# Designing a minibinder against ribosomal protein bS6

The target is small ribosomal subunit protein bS6 from Thermoanaerobacter pseudethanolicus.

Target sequence: MRSYETMYILSPDLSEEERKGLIERFKNLIIENGGEITNFDEWGKRKLAYLIDKKPEGYYVLMNFNSDSKVSQELERVYKITDGVLRYLIIRTDE

Starting binder sequence: QLHFNPKGGELSARQMRMAAQIVLDYALKNGLDIDDEDAVDKVAADNPDLRVLAKDPVKFAYLRLIIQRVYDEQQ

Backbone model:
Amino acid sequence: MRSYETMYILSPDLSEEERKGLIERFKNLIIENGGEITNFDEWGKRKLAYLIDKKPEGYYVLMNFNSDSKVSQELERVYKITDGVLRYLIIRTDE
Amino acid sequence: QLHFNPKGGELSARQMRMAAQIVLDYALKNGLDIDDEDAVDKVAADNPDLRVLAKDPVKFAYLRLIIQRVYDEQQ
Repeated sequence: MRSYETMYILSPDLSEEERKGLIERFKNLIIENGGEITNFDEWGKRKLAYLIDKKPEGYYVLMNFNSDSKVSQELERVYKITDGVLRYLIIRTDE
Repeated sequence: QLHFNPKGGELSARQMRMAAQIVLDYALKNGLDIDDEDAVDKVAADNPDLRVLAKDPVKFAYLRLIIQRVYDEQQ
């Protein structure tokens, strides 16, 4: 059992229903595979002010979870193939 | 060296804390507010490894979160 922190950015073009569906899908992926959500913090829509070329806004979600490494690997796989996910990261925090 | 998947990927907590400490040290040395998004951009201009982080919106946002956490630990 390992500790992780993940942040992902969802497309601002998603409807509220589509956005909620993706968030629940990612939570359920962790829970259904024996993980535990330990923190969940929706940052919401943010404009990207750090880049020279203006980037579109995105919907930011921060989440902490405990799981086996296979669960974090599956989450990354699902992030990669989900069109509504613009960017993501997963950090192991208990090292 | 920091290595990233363009859409995302696993990073070590150590790599993020190292990057955060570099930005924090620069900001404090130069009198910049650590909440100032420009602090990351200014360091990235002079540090190629941090430039990669600064170009990725999720890594940028997470780096700023970690900068705040490292700063808070030192108070």

All structures and binding outcomes here are computed predictions, not measurements.

## The rim near target Tyr50

Step 1 makes the edit K55F in the binder's third helix, where Lys55 only grazes target Tyr50. Computed binding holds level, and the starting design remains the incumbent, the best so far. Phe55 rests against target Ile52, and its backbone hydrogen-bonds to the target's own Lys55. Other binder residues reach target Leu51, but binder Pro57 leaves target Leu48, so gains and losses may cancel.

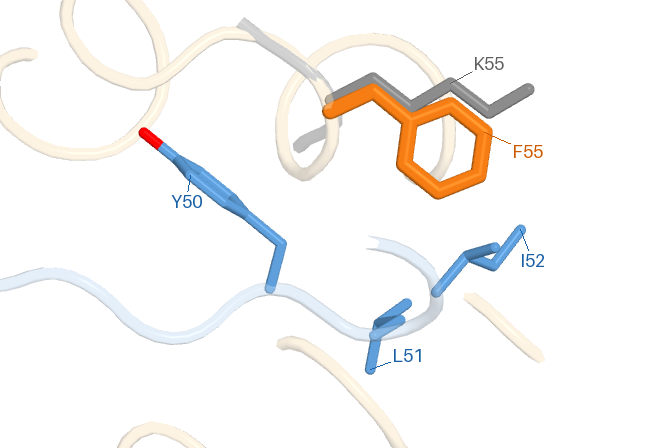
K55F beside target Tyr50, Leu51 and Ile52, with the old side chain gray, the new one orange and target residues blue. Throughout, dashed lines are the polar contacts of just the one model drawn; the text follows the consensus of the predictions, so the two can differ.

## The binder loop along target Ile90

Step 2, E10F, replaces a loop glutamate that brushes target Tyr4, Ser72, Glu76 and Ile90. Computed binding goes up, and this design becomes the incumbent. Phe10 settles against target Ser72, Glu76 and Ile90. The edit probably helps by covering nonpolar surface and removing a negative charge from beside the target's glutamate.

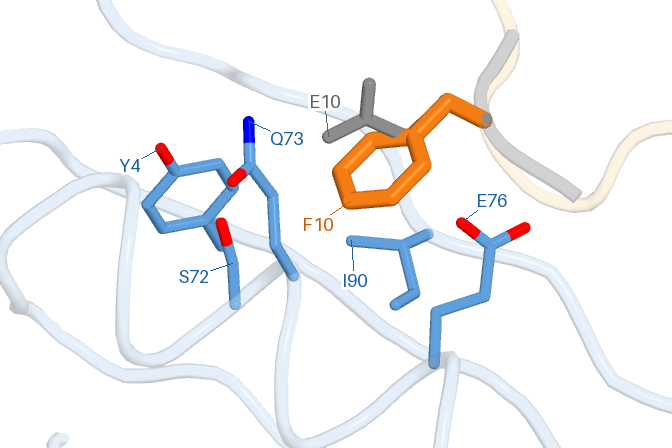
E10F among target Tyr4, Ser72, Gln73, Glu76 and Ile90.

Step 3, F10K, exchanges that ring on target Ser72, Glu76 and Ile90 for a positive side chain. The modelled interaction gets weaker, so Phe10 stays. Lys10 finds no lasting partner, the binder shifts, and its Gly9 and Leu11 lose their backbone hydrogen bonds with target Ile90. The site appears to value nonpolar packing over a charge complementary to target Glu76.

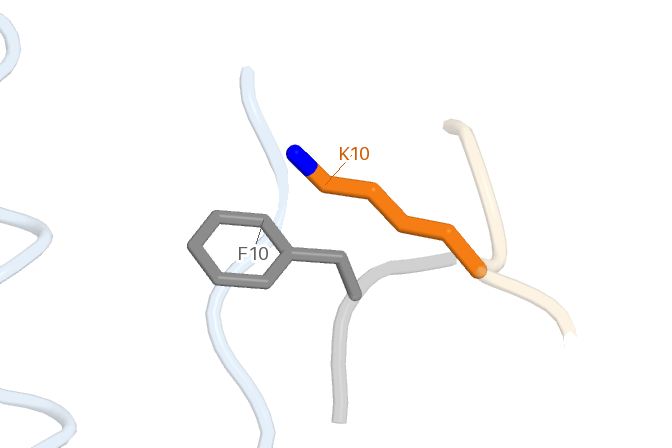
F10K with the old binder overlaid on the new pose and no target residue near enough to draw.

In step 4, G9K adds a side chain to a glycine whose backbone pairs with that of target Ile90. Computed binding goes down, and Gly9 is kept. Lys9 only skims target Lys80 and Tyr88, while binder Phe10 trades target Ser72 and Glu76 for Ile91. Glycine may permit a backbone shape that seats the neighboring ring.

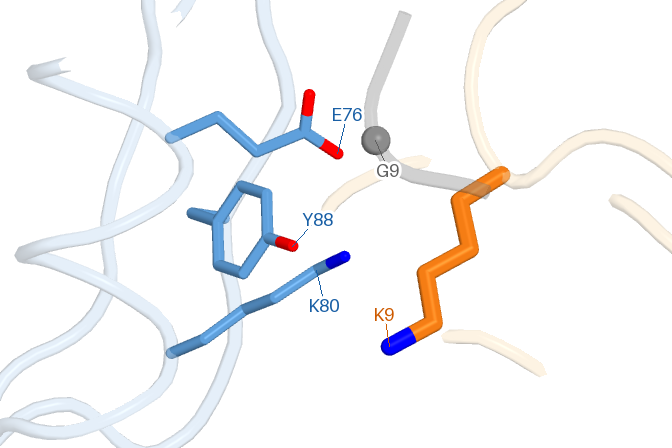
G9K near target Glu76, Lys80 and Tyr88.

Step 5 combines L11N, Q15N, D41H and V70I. Of the old residues, only Leu11 engages the target, lying against its Leu89 and Ile91 and pairing with its Ile90 backbone. The modelled interaction gets much weaker, and all four edits are dropped. The binder moves, and although its His41 hydrogen-bonds to target Tyr50, its Gly9 and Phe10 lose contacts. Placing polar Asn11 by a nonpolar patch is a plausible cause, but this step does not isolate it.

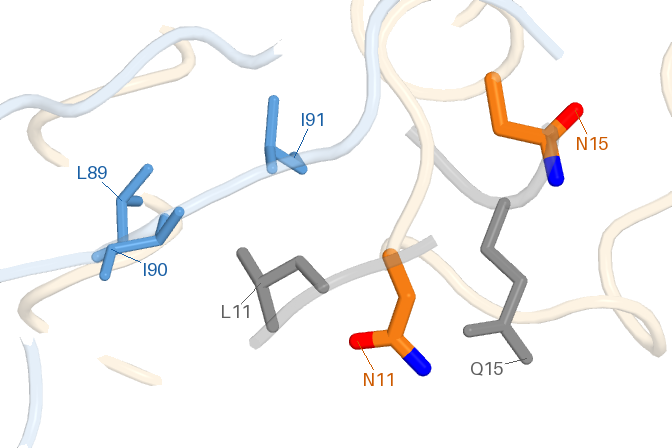
L11N and Q15N with target Leu89, Ile90 and Ile91.

Step 6, F10I, puts a smaller, branched side chain where the ring meets target Ser72, Glu76 and Ile90. Computed binding is essentially unchanged, and the incumbent stands. Ile10 keeps target Ser72 and Ile90 but loses Glu76. New backbone hydrogen bonds from binder Leu11 and Ala13 to target Arg92 may compensate.

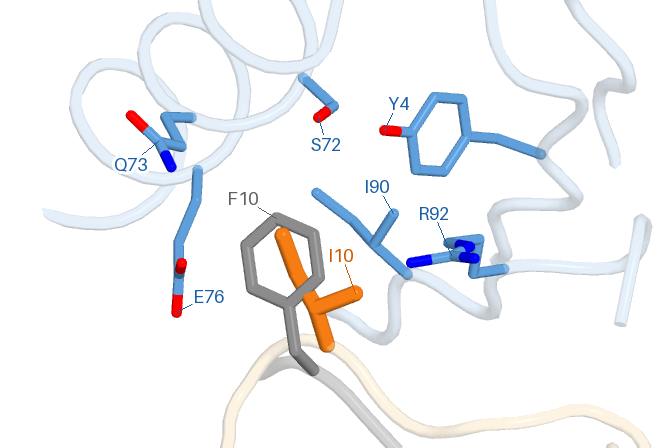
F10I among target Tyr4, Ser72, Gln73, Glu76, Ile90 and Arg92.

## The fourth helix on the target's sheet

Step 7 is Y62T. Binder Tyr62 hydrogen-bonds to target Glu5 and lies across target Glu5, Met7, Leu89 and Ile91. Computed binding goes down sharply, so the tyrosine stays. The variant cannot be placed reliably on the target, leaving its contacts unknown. Threonine is probably too short to cover the nonpolar surface and reach the glutamate.

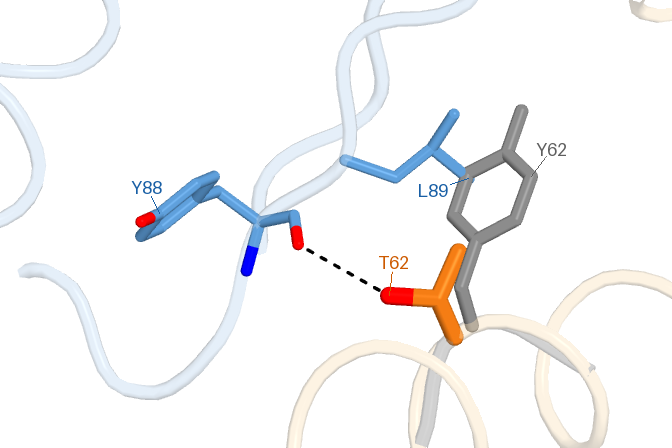
Y62T with target Tyr88 and Leu89, the old binder overlaid on the new pose.

Step 8 joins G9K with V58F, A61V and R69Y. Binder Gly9 pairs with target Ile90, and binder Val58 nestles among target Met7, Ile9, Arg87, Tyr88 and Leu89. Binder Ala61 touches target Tyr60, and binder Arg69 forms a salt bridge with target Glu5. The modelled interaction gets far weaker, and nothing is carried forward. No trustworthy bound arrangement emerges. Crowding at binder positions 58 and 61 and removal of the salt bridge could both contribute, and G9K is already unfavorable alone.

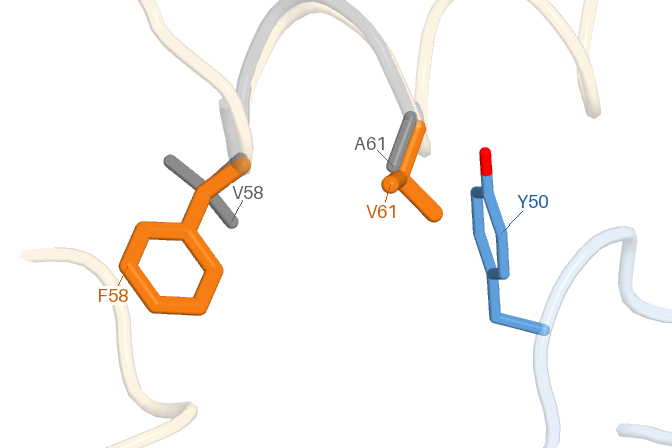
V58F and A61V with target Tyr50, the old binder overlaid on the new pose.

## The rim and the loop near target Tyr88

Step 9, K55E, reverses the charge of the binder residue that grazes target Tyr50. The modelled interaction gets stronger, and Glu55 enters the incumbent. It touches that tyrosine just as lightly, so contacts do not explain the gain. Longer-range electrostatics is one possibility.

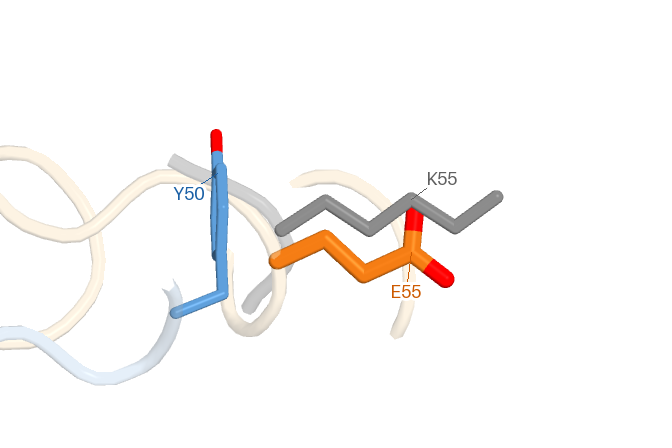
K55E beside target Tyr50.

Step 10, G8F, alters a loop glycine whose backbone hydrogen-bonds to target Tyr88. Computed binding goes down a long way, and Gly8 is retained. Phe8 makes no stable contact and the binder shifts, breaking the backbone pairing of its Lys7 with target Tyr88 and its Gly9 with target Ile90. The loop likely cannot hold its bound shape with a bulky residue here.

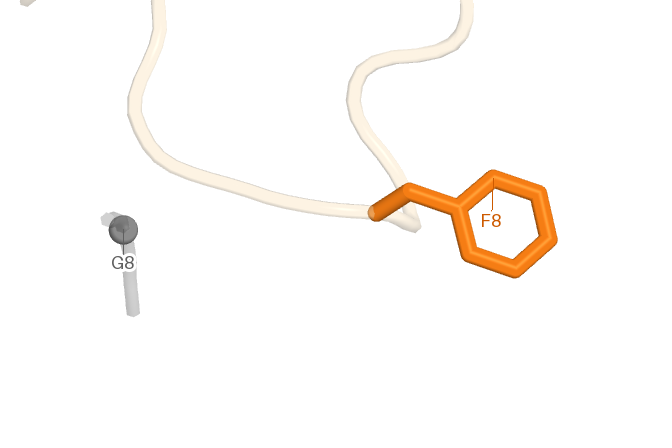
G8F with the old binder superimposed on the new pose and no target residue within drawing range.

Step 11 brings together N5P, K7G, F10I and E55K. Binder Asn5 and Glu55 lightly touch target Arg87 and Tyr50, respectively, and binder Phe10 covers target Ser72, Glu76 and Ile90. Binder Lys7 hydrogen-bonds to the backbone of target Tyr79, Lys80, Thr82 and Val85, leans on target Lys80, Val85 and Tyr88, and pairs with the backbone of that last residue. Computed binding stays about level, leaving the incumbent in place. Pro5 and Gly7 have no lasting partners, Ile10 meets target Tyr4, Ser72 and Ile90, and binder Lys55 grazes target Tyr50. As in step 6, binder Leu11 and Ala13 pair with target Arg92, perhaps offsetting the losses.

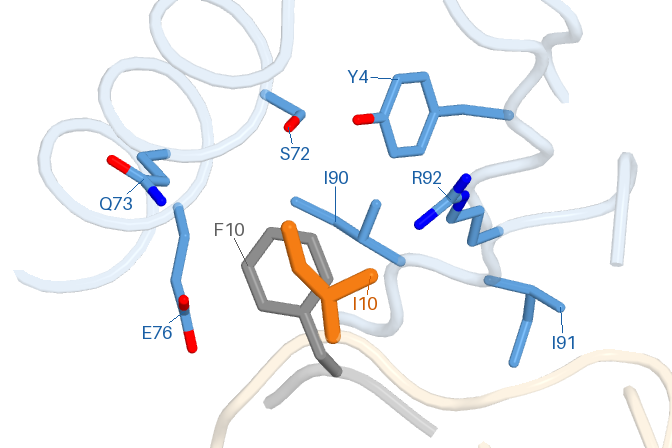
F10I with target Tyr4, Ser72, Gln73, Glu76, Ile90, Ile91 and Arg92.

Step 12 makes K7A alone, trimming the lysine that reaches the target backbone between Tyr79 and Val85. The modelled interaction gets weaker, so Lys7 stays. Ala7 holds nothing, and binder Gly8 loses its hydrogen bond to target Tyr88. The lysine seems to tether the loop, and the pairing with target Arg92 that may have cushioned its removal in step 11 does not appear here.

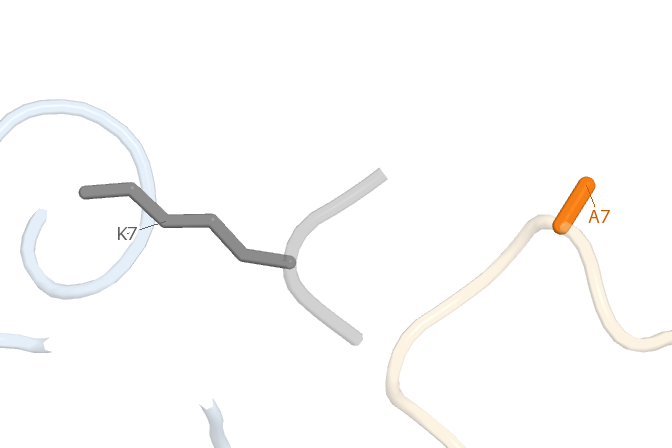
K7A with the old binder overlaid on the new pose and no target residue close enough to show.

Step 13, P48K, changes a proline in another binder loop that has no regular contact with the target. Computed binding hardly moves, and the edit is set aside. Lys48 is equally unengaged, which probably explains the tolerance, although binder Asp56 loses its salt bridge with target Arg87 and binder Glu55 settles on target Tyr50.

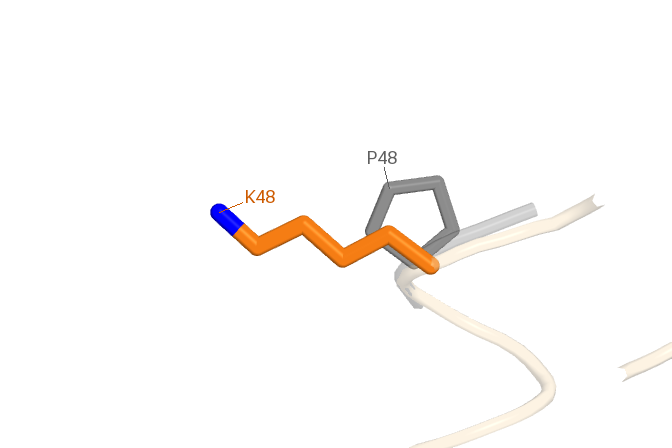
P48K, with no target residue near enough to draw.

## The sheet's nonpolar surface and its borders

Step 14, L65H, replaces a fourth-helix leucine that rests on target Trp43 and Leu62. Computed binding goes down, and Leu65 is kept. His65 touches the same partners, and the binder's early loop even gains hydrogen bonds. A polar imidazole is presumably a poorer match for this hydrophobic patch, since burying it sacrifices interactions with water.

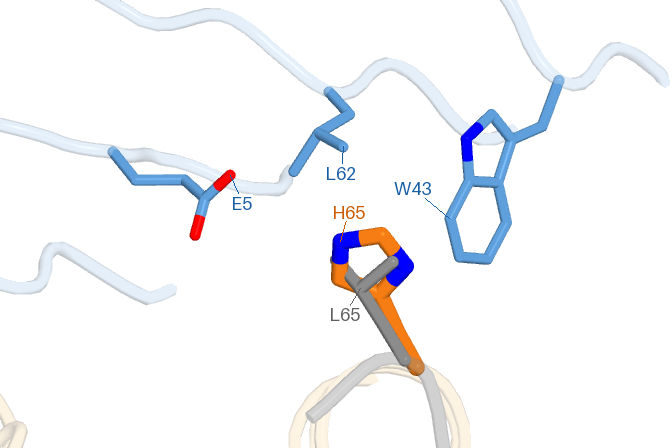
L65H with target Glu5, Trp43 and Leu62.

Step 15 combines L11V, M18R, A27M and E37A. Binder Leu11 contacts target Leu89, Ile90 and Ile91, while the other three residues have no persistent target partner. The modelled interaction gets slightly stronger, and all four edits join the incumbent. Val11 keeps target Leu89 and the backbone pairing with target Ile90, and the other new residues remain unengaged. Binder Gly9 gains a hydrogen bond to target Glu76 as binder Lys7 and Gly8 lose theirs to target Tyr88. No single edit can be credited with the small gain.

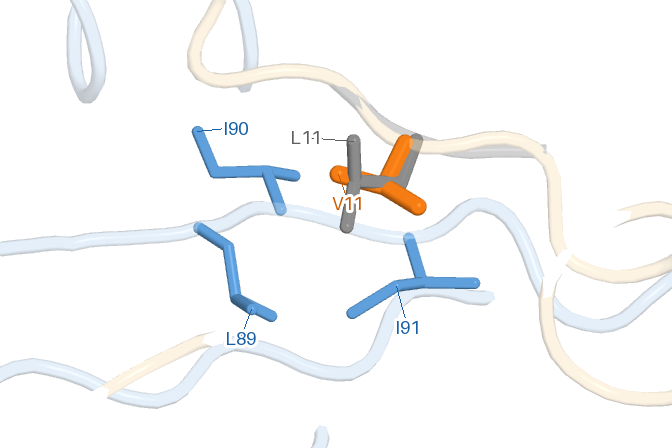
L11V beside target Leu89, Ile90 and Ile91.

Step 16, V58M, lengthens the side chain seated among target Met7, Ile9, Arg87, Tyr88 and Leu89. Computed binding goes down, so Val58 remains. Met58 keeps those neighbors and adds target Tyr8, but binder Gly9 loses its bond to target Glu76. Compact valine probably fits better than a long, flexible chain, despite touching less of the target.

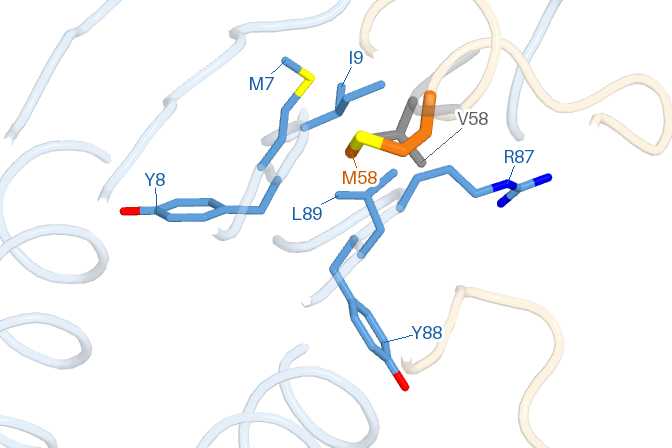
V58M among target Met7, Tyr8, Ile9, Arg87, Tyr88 and Leu89.

Step 17 repeats F10I on the present incumbent, again removing the ring from target Ser72, Glu76 and Ile90. The modelled interaction gets weaker, and Phe10 stays. Ile10 holds target Ser72 and Ile90, and the pairing with target Arg92 reappears, but binder Gly9 loses its bonds to target Glu76 and Ile90. An edit that is neutral in step 6 now carries a cost, possibly because the neighboring binder residue has become valine.

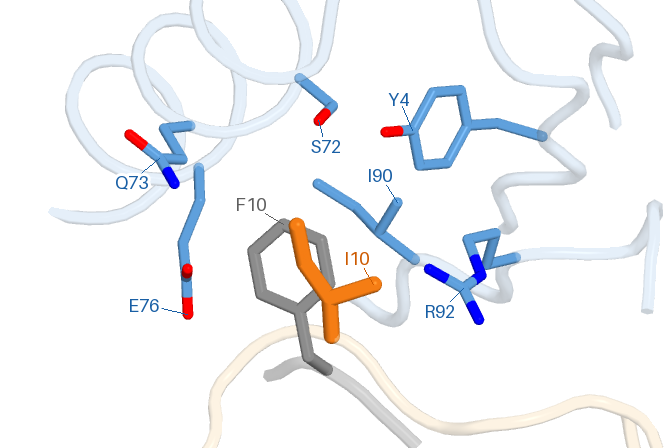
F10I near target Tyr4, Ser72, Gln73, Glu76, Ile90 and Arg92.

Step 18 makes R18M, D35E, A37E and E55K, at positions that have no lasting target contact in the incumbent. Computed binding goes down, and none is adopted. Met18 and Glu35 stay unengaged, Glu37 forms a salt bridge with target Arg46, and binder Lys55 rests on target Tyr50, while binder Asp56 loses its bridge to target Arg87. Undoing K55E may contribute, but the edits cannot be separated.

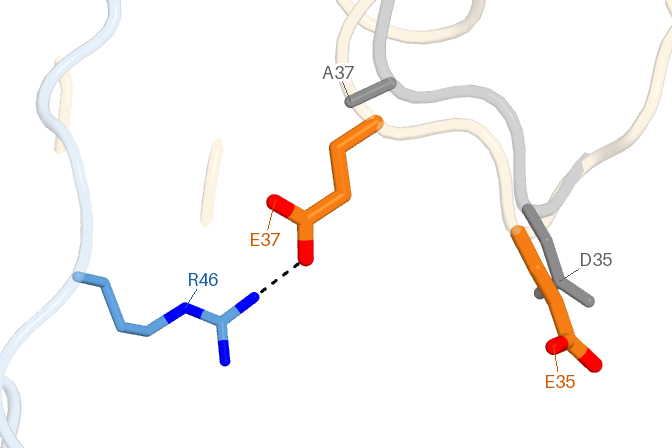
A37E and D35E with target Arg46.

## What bS6 wants from a binder

The best design is the incumbent from step 15, carrying E10F, L11V, M18R, A27M, E37A and K55E. Its modelled interaction is far stronger than the starting design's, and its interface is predicted with confidence.

Final binder sequence: QLHFNPKGGFVSARQMRRAAQIVLDYMLKNGLDIDDADAVDKVAADNPDLRVLAEDPVKFAYLRLIIQRVYDEQQ

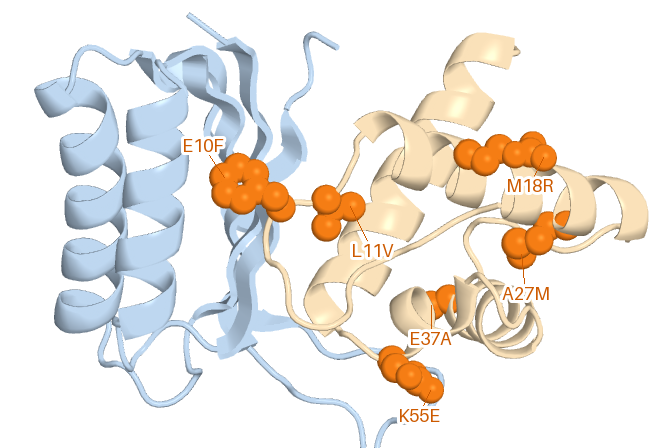
The whole final complex, with the target pale blue, the binder pale orange and side chains that differ from the start as orange spheres.

The predictions favor a helix fitted closely to the target's sheet. It carries compact Val58 by target Met7 and Ile9, aromatic Tyr62 hydrogen-bonded to target Glu5, and nonpolar Leu65 on target Trp43 and Leu62. Small binder Ala61 and salt bridges from binder Asp56 to target Arg87 and binder Arg69 to target Glu5 complete this face, though none of these three is tested alone.

They also favor a binder loop paired with the backbone of target Ile90, with glycines at 8 and 9, a hydrophobic residue at 10, most dependably phenylalanine, and valine or leucine at 11. Lysine is preferred to alanine at binder position 7, although it is not among the final design's steady contacts, and glutamate is preferred to lysine at 55.

The predictions disfavor large side chains in place of those glycines, charge at binder position 10, a longer residue at 58, a short one at 62 and a polar one at 65.